Engineer: The target is the bacterial UPF0237 protein CINTURNW_3053: MKAILTVLGQDKVGIIAGISHELQELDINILDVNQTIMQGYFTMIMMLDLEKSEKSFEDIKNSLVLKGESLGVNVKIQREEIFNSMHTL

The starting design is a 92-residue minibinder: SRAEAEARAKKLVRGVLRMLFHQLNGVERALDEGKATQGHAATLKNVGIIANFLQDDIDEENLPELDEAAKLLAEVIRRRNRLKRRVKKALQ

This is the structural model for those sequences.
Amino acid sequence: MKAILTVLGQDKVGIIAGISHELQELDINILDVNQTIMQGYFTMIMMLDLEKSEKSFEDIKNSLVLKGESLGVNVKIQREEIFNSMHTL
Amino acid sequence: SRAEAEARAKKLVRGVLRMLFHQLNGVERALDEGKATQGHAATLKNVGIIANFLQDDIDEENLPELDEAAKLLAEVIRRRNRLKRRVKKALQ
Repeated sequence: MKAILTVLGQDKVGIIAGISHELQELDINILDVNQTIMQGYFTMIMMLDLEKSEKSFEDIKNSLVLKGESLGVNVKIQREEIFNSMHTL
Repeated sequence: SRAEAEARAKKLVRGVLRMLFHQLNGVERALDEGKATQGHAATLKNVGIIANFLQDDIDEENLPELDEAAKLLAEVIRRRNRLKRRVKKALQ
């Protein structure tokens, strides 16, 4: 199962390292990363492979959201199949 | 505090919207100059993903001062969809 992780935040050190560490703890492989930084604002999109994780999607989501809160950033994770079914973007 | 958290959230939404408009402006300039690339198509896909995230945040926060942000976000989505079609045609 693949998922899209989106991170939005401001001008903070260690966001990538913190998120990547949490993904490693969850046994999640990162397939792709796209990051944009402009004028102190930060966006990051990661494509994730959840296949090796034994945790449920809800547990993964809750862990990443909680980690985002500790880093002071907004985190959203969606299953790729649900995202691909959307027509707005 | 709650007031500080709300102010930070509004500032973040507006800052990210500025990033998205800046990215759309760059794609449009490249199209106007005949220099569109697959990188611009990837940029528009990423703008779409971020815009979806912002839309969910605005809906969940239900903050009065985010009504302007919702209007700006709708404009981002409309421009992005238009530019996506232009980029697709330019890369054929």

How does it sit?

Analyst: Every structure and effect on binding here is a model's prediction, not a measurement. Two binder helices lie across the target's strands. From helix 1, L12, V16 and M19 cover the area around target Y41 and T43. From helix 2, I49, I50 and F53 cover a patch including target L8, I45 and K76.

Engineer: What do M19W, I49W and F53Y do together?

Analyst: This mutant is far less likely to bind, by the model. The original side chains meet target M38, I45 and L8, respectively. Larger rings may crowd these sites, but no reliable pose emerges to show how.

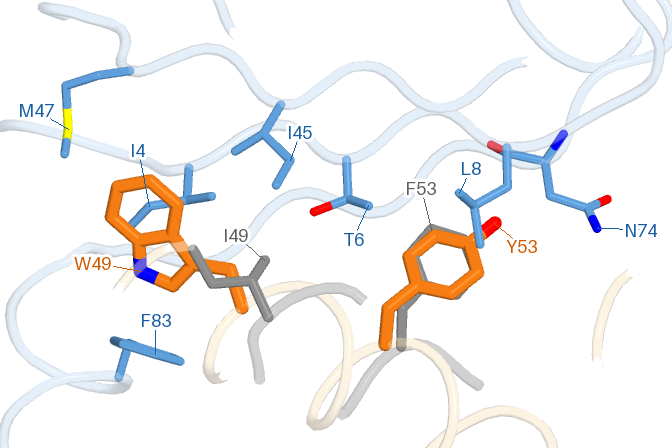
F53Y and I49W near target T6, L8 and I45, with old side chains gray, new ones orange and target residues blue. Only one of the repeated predictions is pictured each time, with dashes for its possible hydrogen bonds; the text goes by what most predictions agree on, which may be fewer bonds.

Engineer: And L12T, G15F and A51F?

Analyst: The model rates binding far less likely and cannot place the binder with confidence. Originally, L12 touches target L8, G9 and Y41, G15 grazes Y41, and A51 has no lasting contact. Shortening the leucine or crowding Y41 could each contribute.

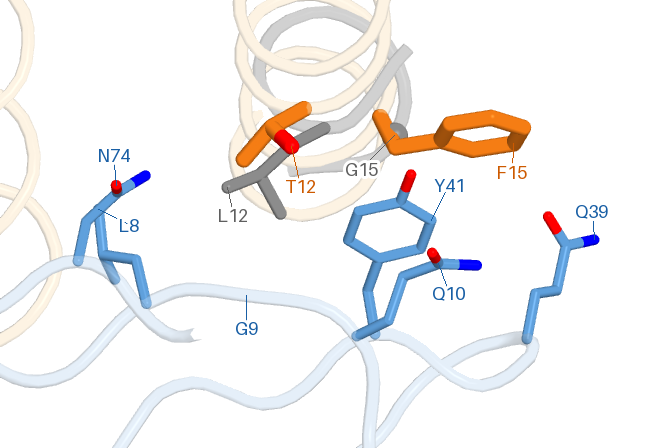
L12T and G15F beside target L8, G9 and Y41.

Engineer: How about L12R, N52S and F53N?

Analyst: Binding is predicted to be less likely. S52 and N53 hydrogen-bond to target H87 and T6, but R12 leaves the leucine's site for target N74, and the phenyl ring's broad coverage disappears. The polar gains apparently cannot replace the lost packing.

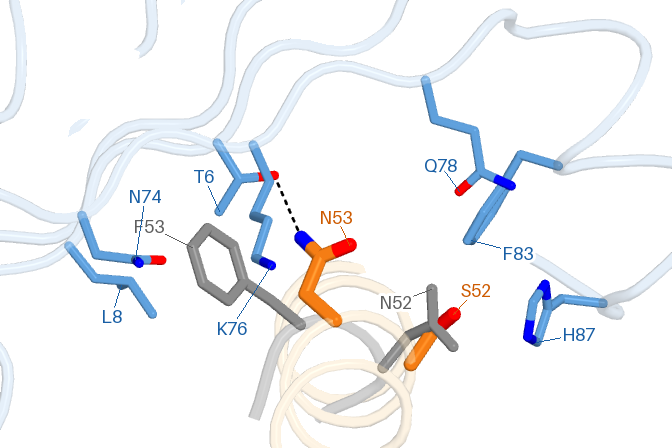
F53N and N52S with target T6, K76, F83 and H87.

Engineer: What about I49F with D57N?

Analyst: The pair is less likely to bind, by the model. F49 keeps target I45 and F83 and adds I4, while position 57 loses a faint touch on target N74. These contacts don't explain the decline.

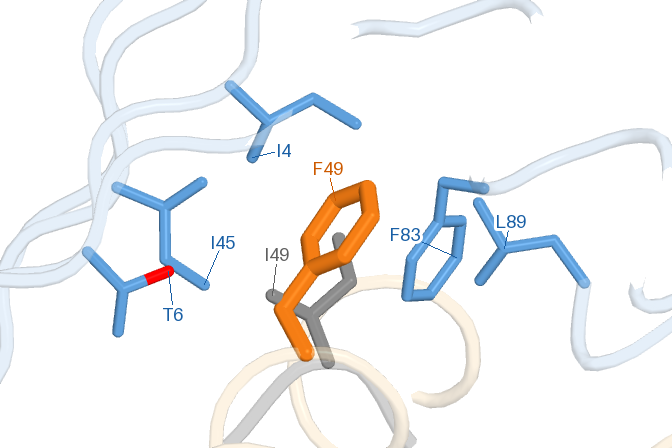
I49F among target I4, I45 and F83.

Engineer: And M19I alone?

Analyst: By the model, it is more likely to bind, and it becomes the current lead. Isoleucine keeps target T36, M38, Y41 and T43 and trades I37 for F42. A compact, branched side chain may fit this surface with less flexibility to give up than methionine.

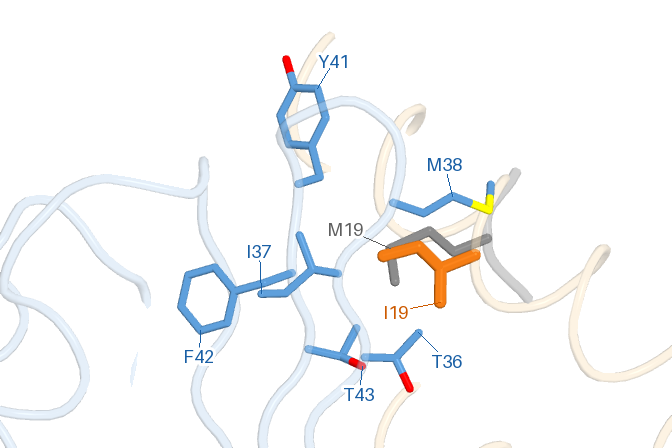
M19I against target T36, M38, F42 and T43.

Engineer: What does V16G do to that lead?

Analyst: It makes predicted binding far less likely. Valine rests against target L8 and T43, whereas glycine only brushes target Y41. Removing the side chain probably leaves a gap and may loosen helix 1.

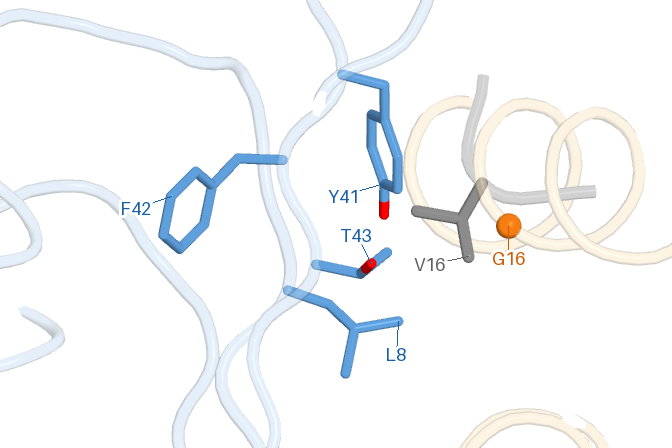
V16G near target L8, Y41 and T43.

Engineer: How do E6V, K11S and A42K fare?

Analyst: This mutant is more likely to bind, by the model, so all three join M19I in the current lead. Where K11 only skimmed target Y41, S11 hydrogen-bonds to it, including through the backbone. K42 forms a salt bridge with target D32, where alanine had no partner, although binder N46 loses its hydrogen bond to target N34. Position 6 stays off the interface. The new polar pairings plausibly help, but no substitution is isolated.

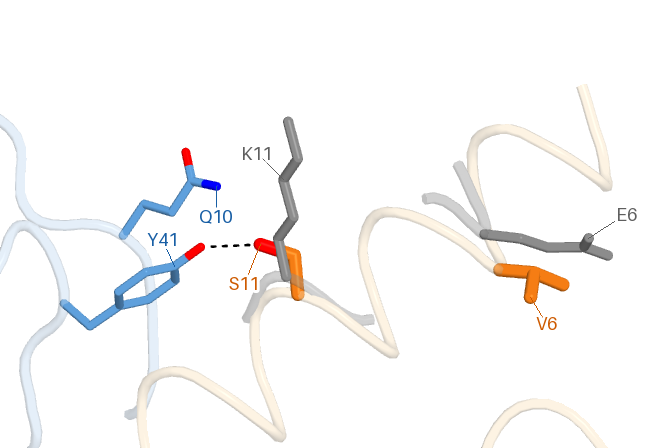
K11S and E6V, with target Q10 and Y41.

Engineer: And L12Q with K42Y?

Analyst: The model finds binding less likely. Q12 keeps target G9 but loses Y41, and Y42 replaces the salt bridge to target D32 with a hydrogen bond. Losing either the nonpolar contact or the charge pairing could be responsible.

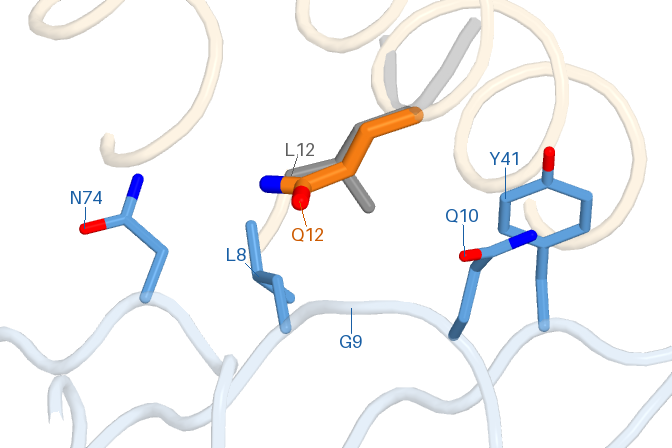
L12Q beside target G9 and Y41.

Engineer: What happens with F53E?

Analyst: Binding becomes far less likely in the prediction. Phenylalanine spans target T6, L8, N74, V75 and K76. Glutamate instead makes a salt bridge with K76 and a hydrogen bond to target Q78, and the binder shifts, pulling I19 off target M38 and Y41. A charge pair seems a poor exchange for the ring.

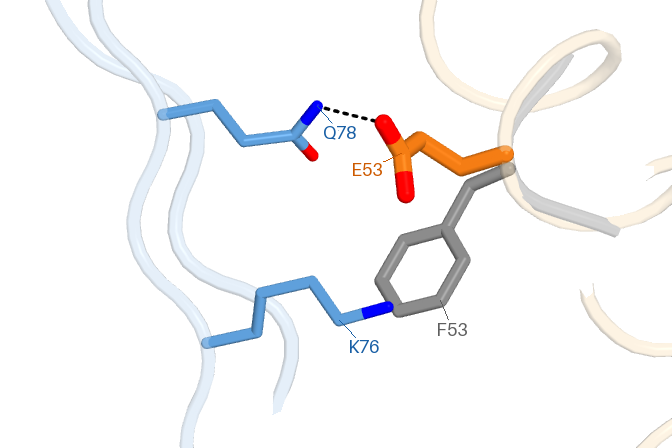
F53E near target K76 and Q78, with the old binder laid onto the new pose.

Engineer: And R18E with R80L?

Analyst: The modelled chance of binding is about the same, so the current lead stays. In it, R18 only grazes target M38 and Q39, and R80, on helix 3, grazes target T88 and L89. Just the touch on M38 survives, suggesting that neither arginine contributes much.

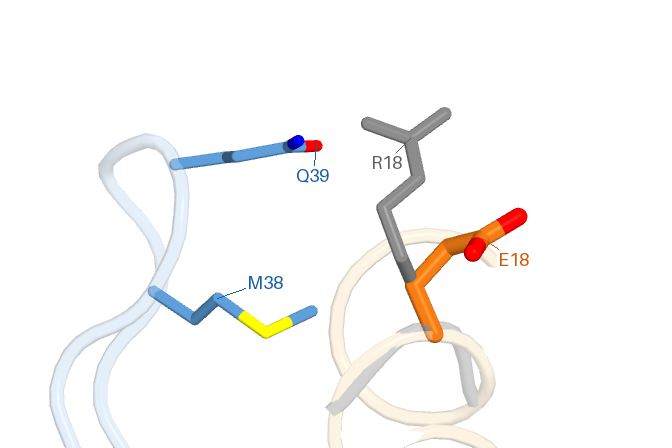
R18E beside target M38 and Q39.

Engineer: What of G15L, N46H and N52E?

Analyst: That mutant is far less likely to bind, by the model, and has no dependable pose. In the lead, G15 lies close to target Y41, N46 touches target I45, and N52 meets target F83 and hydrogen-bonds to H87. Added bulk or charge may disturb these sites, but the cause is unresolved.

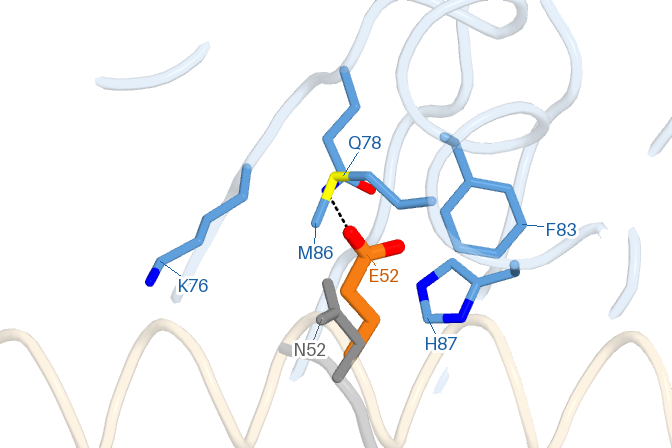
N52E near target K76, F83 and H87.

Engineer: How about V16L with I50V?

Analyst: The prediction makes binding less likely. Both positions keep target L8, but L16 loses target T43 and V50 loses target I45. Since both remain hydrophobic, exact shape seems to matter at one or both.

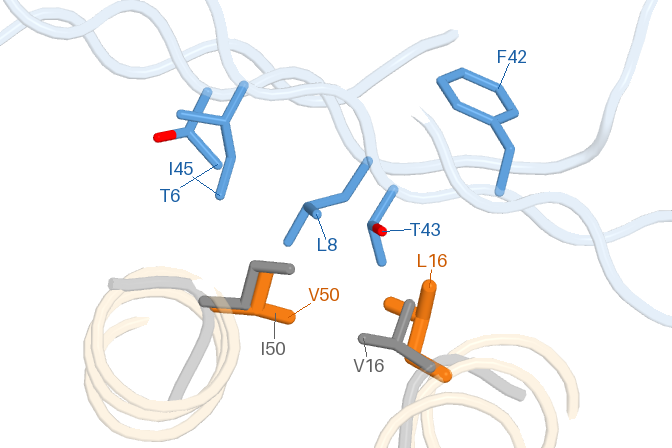
I50V and V16L over target L8, T43 and I45.

Engineer: And I50W?

Analyst: It is far less likely to bind, according to the model. Tryptophan keeps isoleucine's partners and adds target T6 and M44, but the binder moves, and L12, V16 and I19 lose target G9, T43 and T36, respectively. The large ring probably wedges helix 1 out of place.

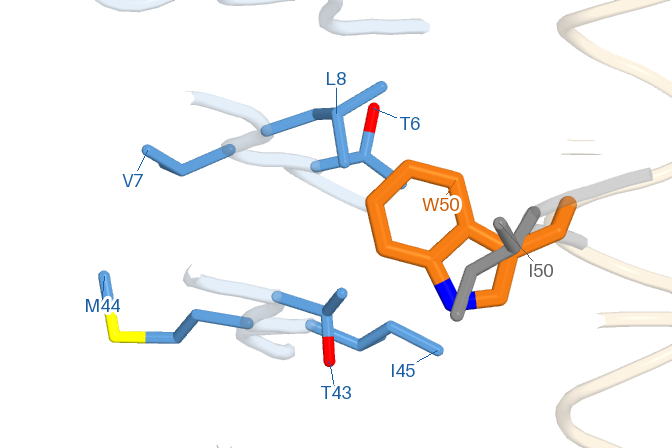
I50W against target T6, L8, M44 and I45.

Engineer: What do F53Y and L54Y give?

Analyst: A mutant the model considers far less likely to bind. Y53 leaves target L8 and hydrogen-bonds to the backbone of target I4 and Q78. Y54 settles against L8, which leucine only skimmed, and bonds to target N74. The binder repositions and S11 loses a hydrogen bond to target Y41, so accommodating the tyrosines may come at helix 1's expense.

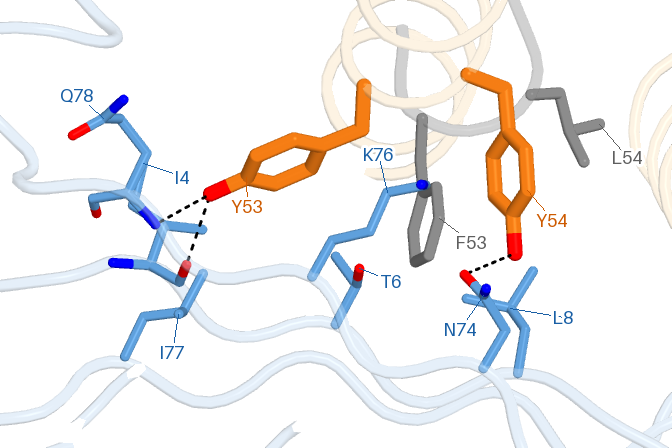
F53Y and L54Y with target I4, L8, N74 and Q78.

Engineer: And V16A, I19T and F53Y?

Analyst: Predicted binding is far less likely. A16 trades target L8 and T43 for Y41, T19 retains only target T43, and Y53 only target T6 and K76. Hydrophobic coverage shrinks on both helices. Every mutant carrying F53Y fares badly, though it never appears alone.

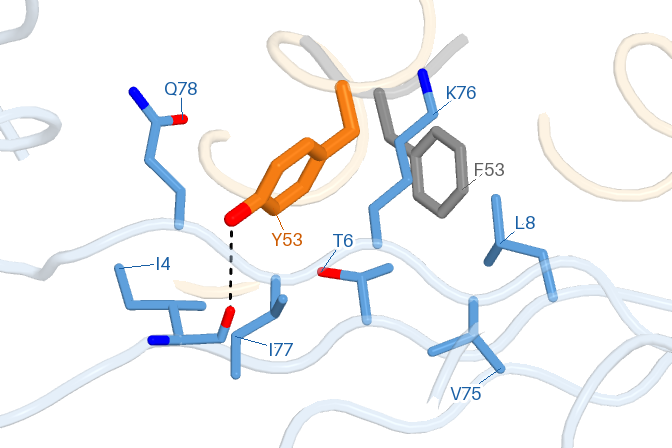
F53Y near target T6, L8 and K76.

Engineer: What about H22F?

Analyst: It is about as likely to bind as the current lead, by the model, and is not kept. Either ring leans on target M38, so extra hydrophobicity appears to add little.

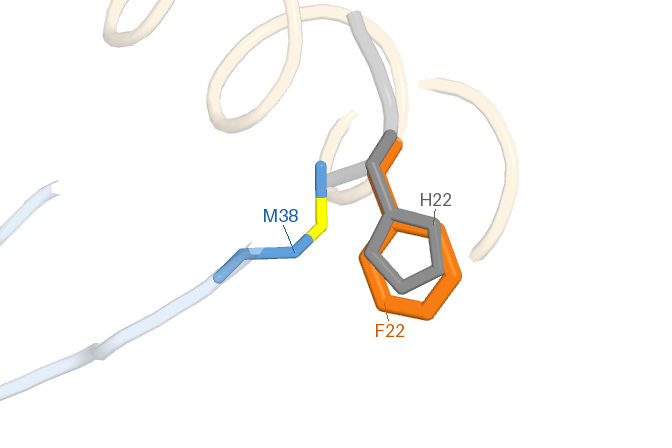
H22F beside target M38.

Engineer: How do R14E and D57I do?

Analyst: The model judges this mutant more likely to bind, and it becomes the current lead. I57 rests against target N74, which aspartate hardly reached, and binder I49 gains target T6. Position 14 has no stable contact before or after. Extended packing along helix 2 is a plausible reason, though the charge changes could also matter.

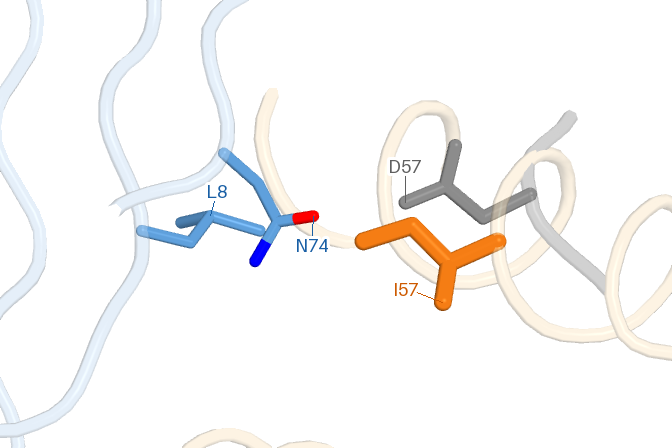
D57I near target L8 and N74.

Engineer: And K45M?

Analyst: The predicted likelihood of binding is essentially unchanged, so K45 stays. Lysine only brushes target F83 and methionine finds no regular partner, as might be expected of a peripheral position.

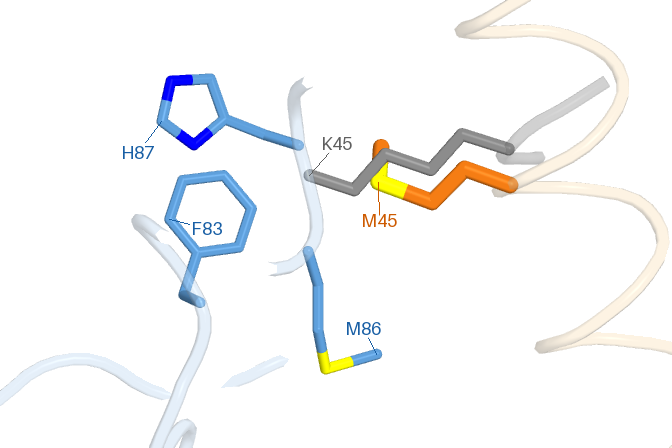
K45M near target F83, M86 and H87.

Engineer: Which design comes out best overall?

Analyst: The one carrying E6V, K11S, R14E, M19I, A42K and D57I. By the model, it is far more likely to bind than the start, with a confidently predicted interface. Its sequence is: SRAEAVARAKSLVEGVLRILFHQLNGVERALDEGKATQGHAKTLKNVGIIANFLQDIIDEENLPELDEAAKLLAEVIRRRNRLKRRVKKALQ

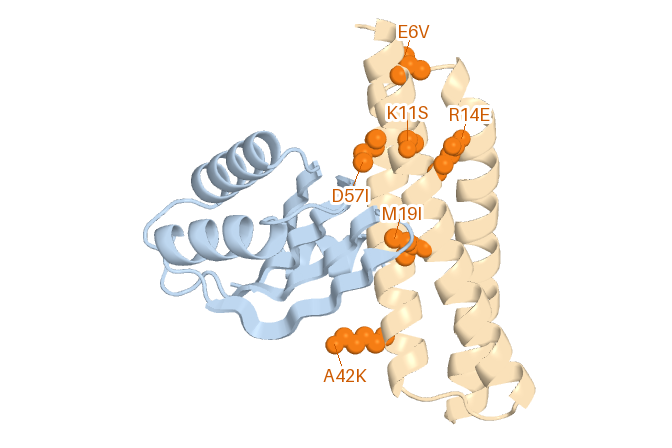
The whole final complex, with the target pale blue, the binder pale orange and side chains that differ from the start as orange spheres.

Engineer: So what does this target want from a binder?

Analyst: The predictions favor a closely fitted hydrophobic face across its strands. On the binder, single substitutions support valine at 16, isoleucine at 19 and 50, and phenylalanine at 53. Combined ones suggest, less directly, leucine at 12 and isoleucine at 49 and 57. Around that face, the favored design pairs S11 with target Y41, K42 with target D32, N52 with target H87 and D56 with target K76. Binder positions 18, 22, 45 and 80 tolerate the changes tried.

The predictions argue against removing the side chain at 16, putting a bulky ring at 50 or making 53 polar, and possibly against bulk at 15. New contacts tend not to pay when they pull the rest of the binder out of place.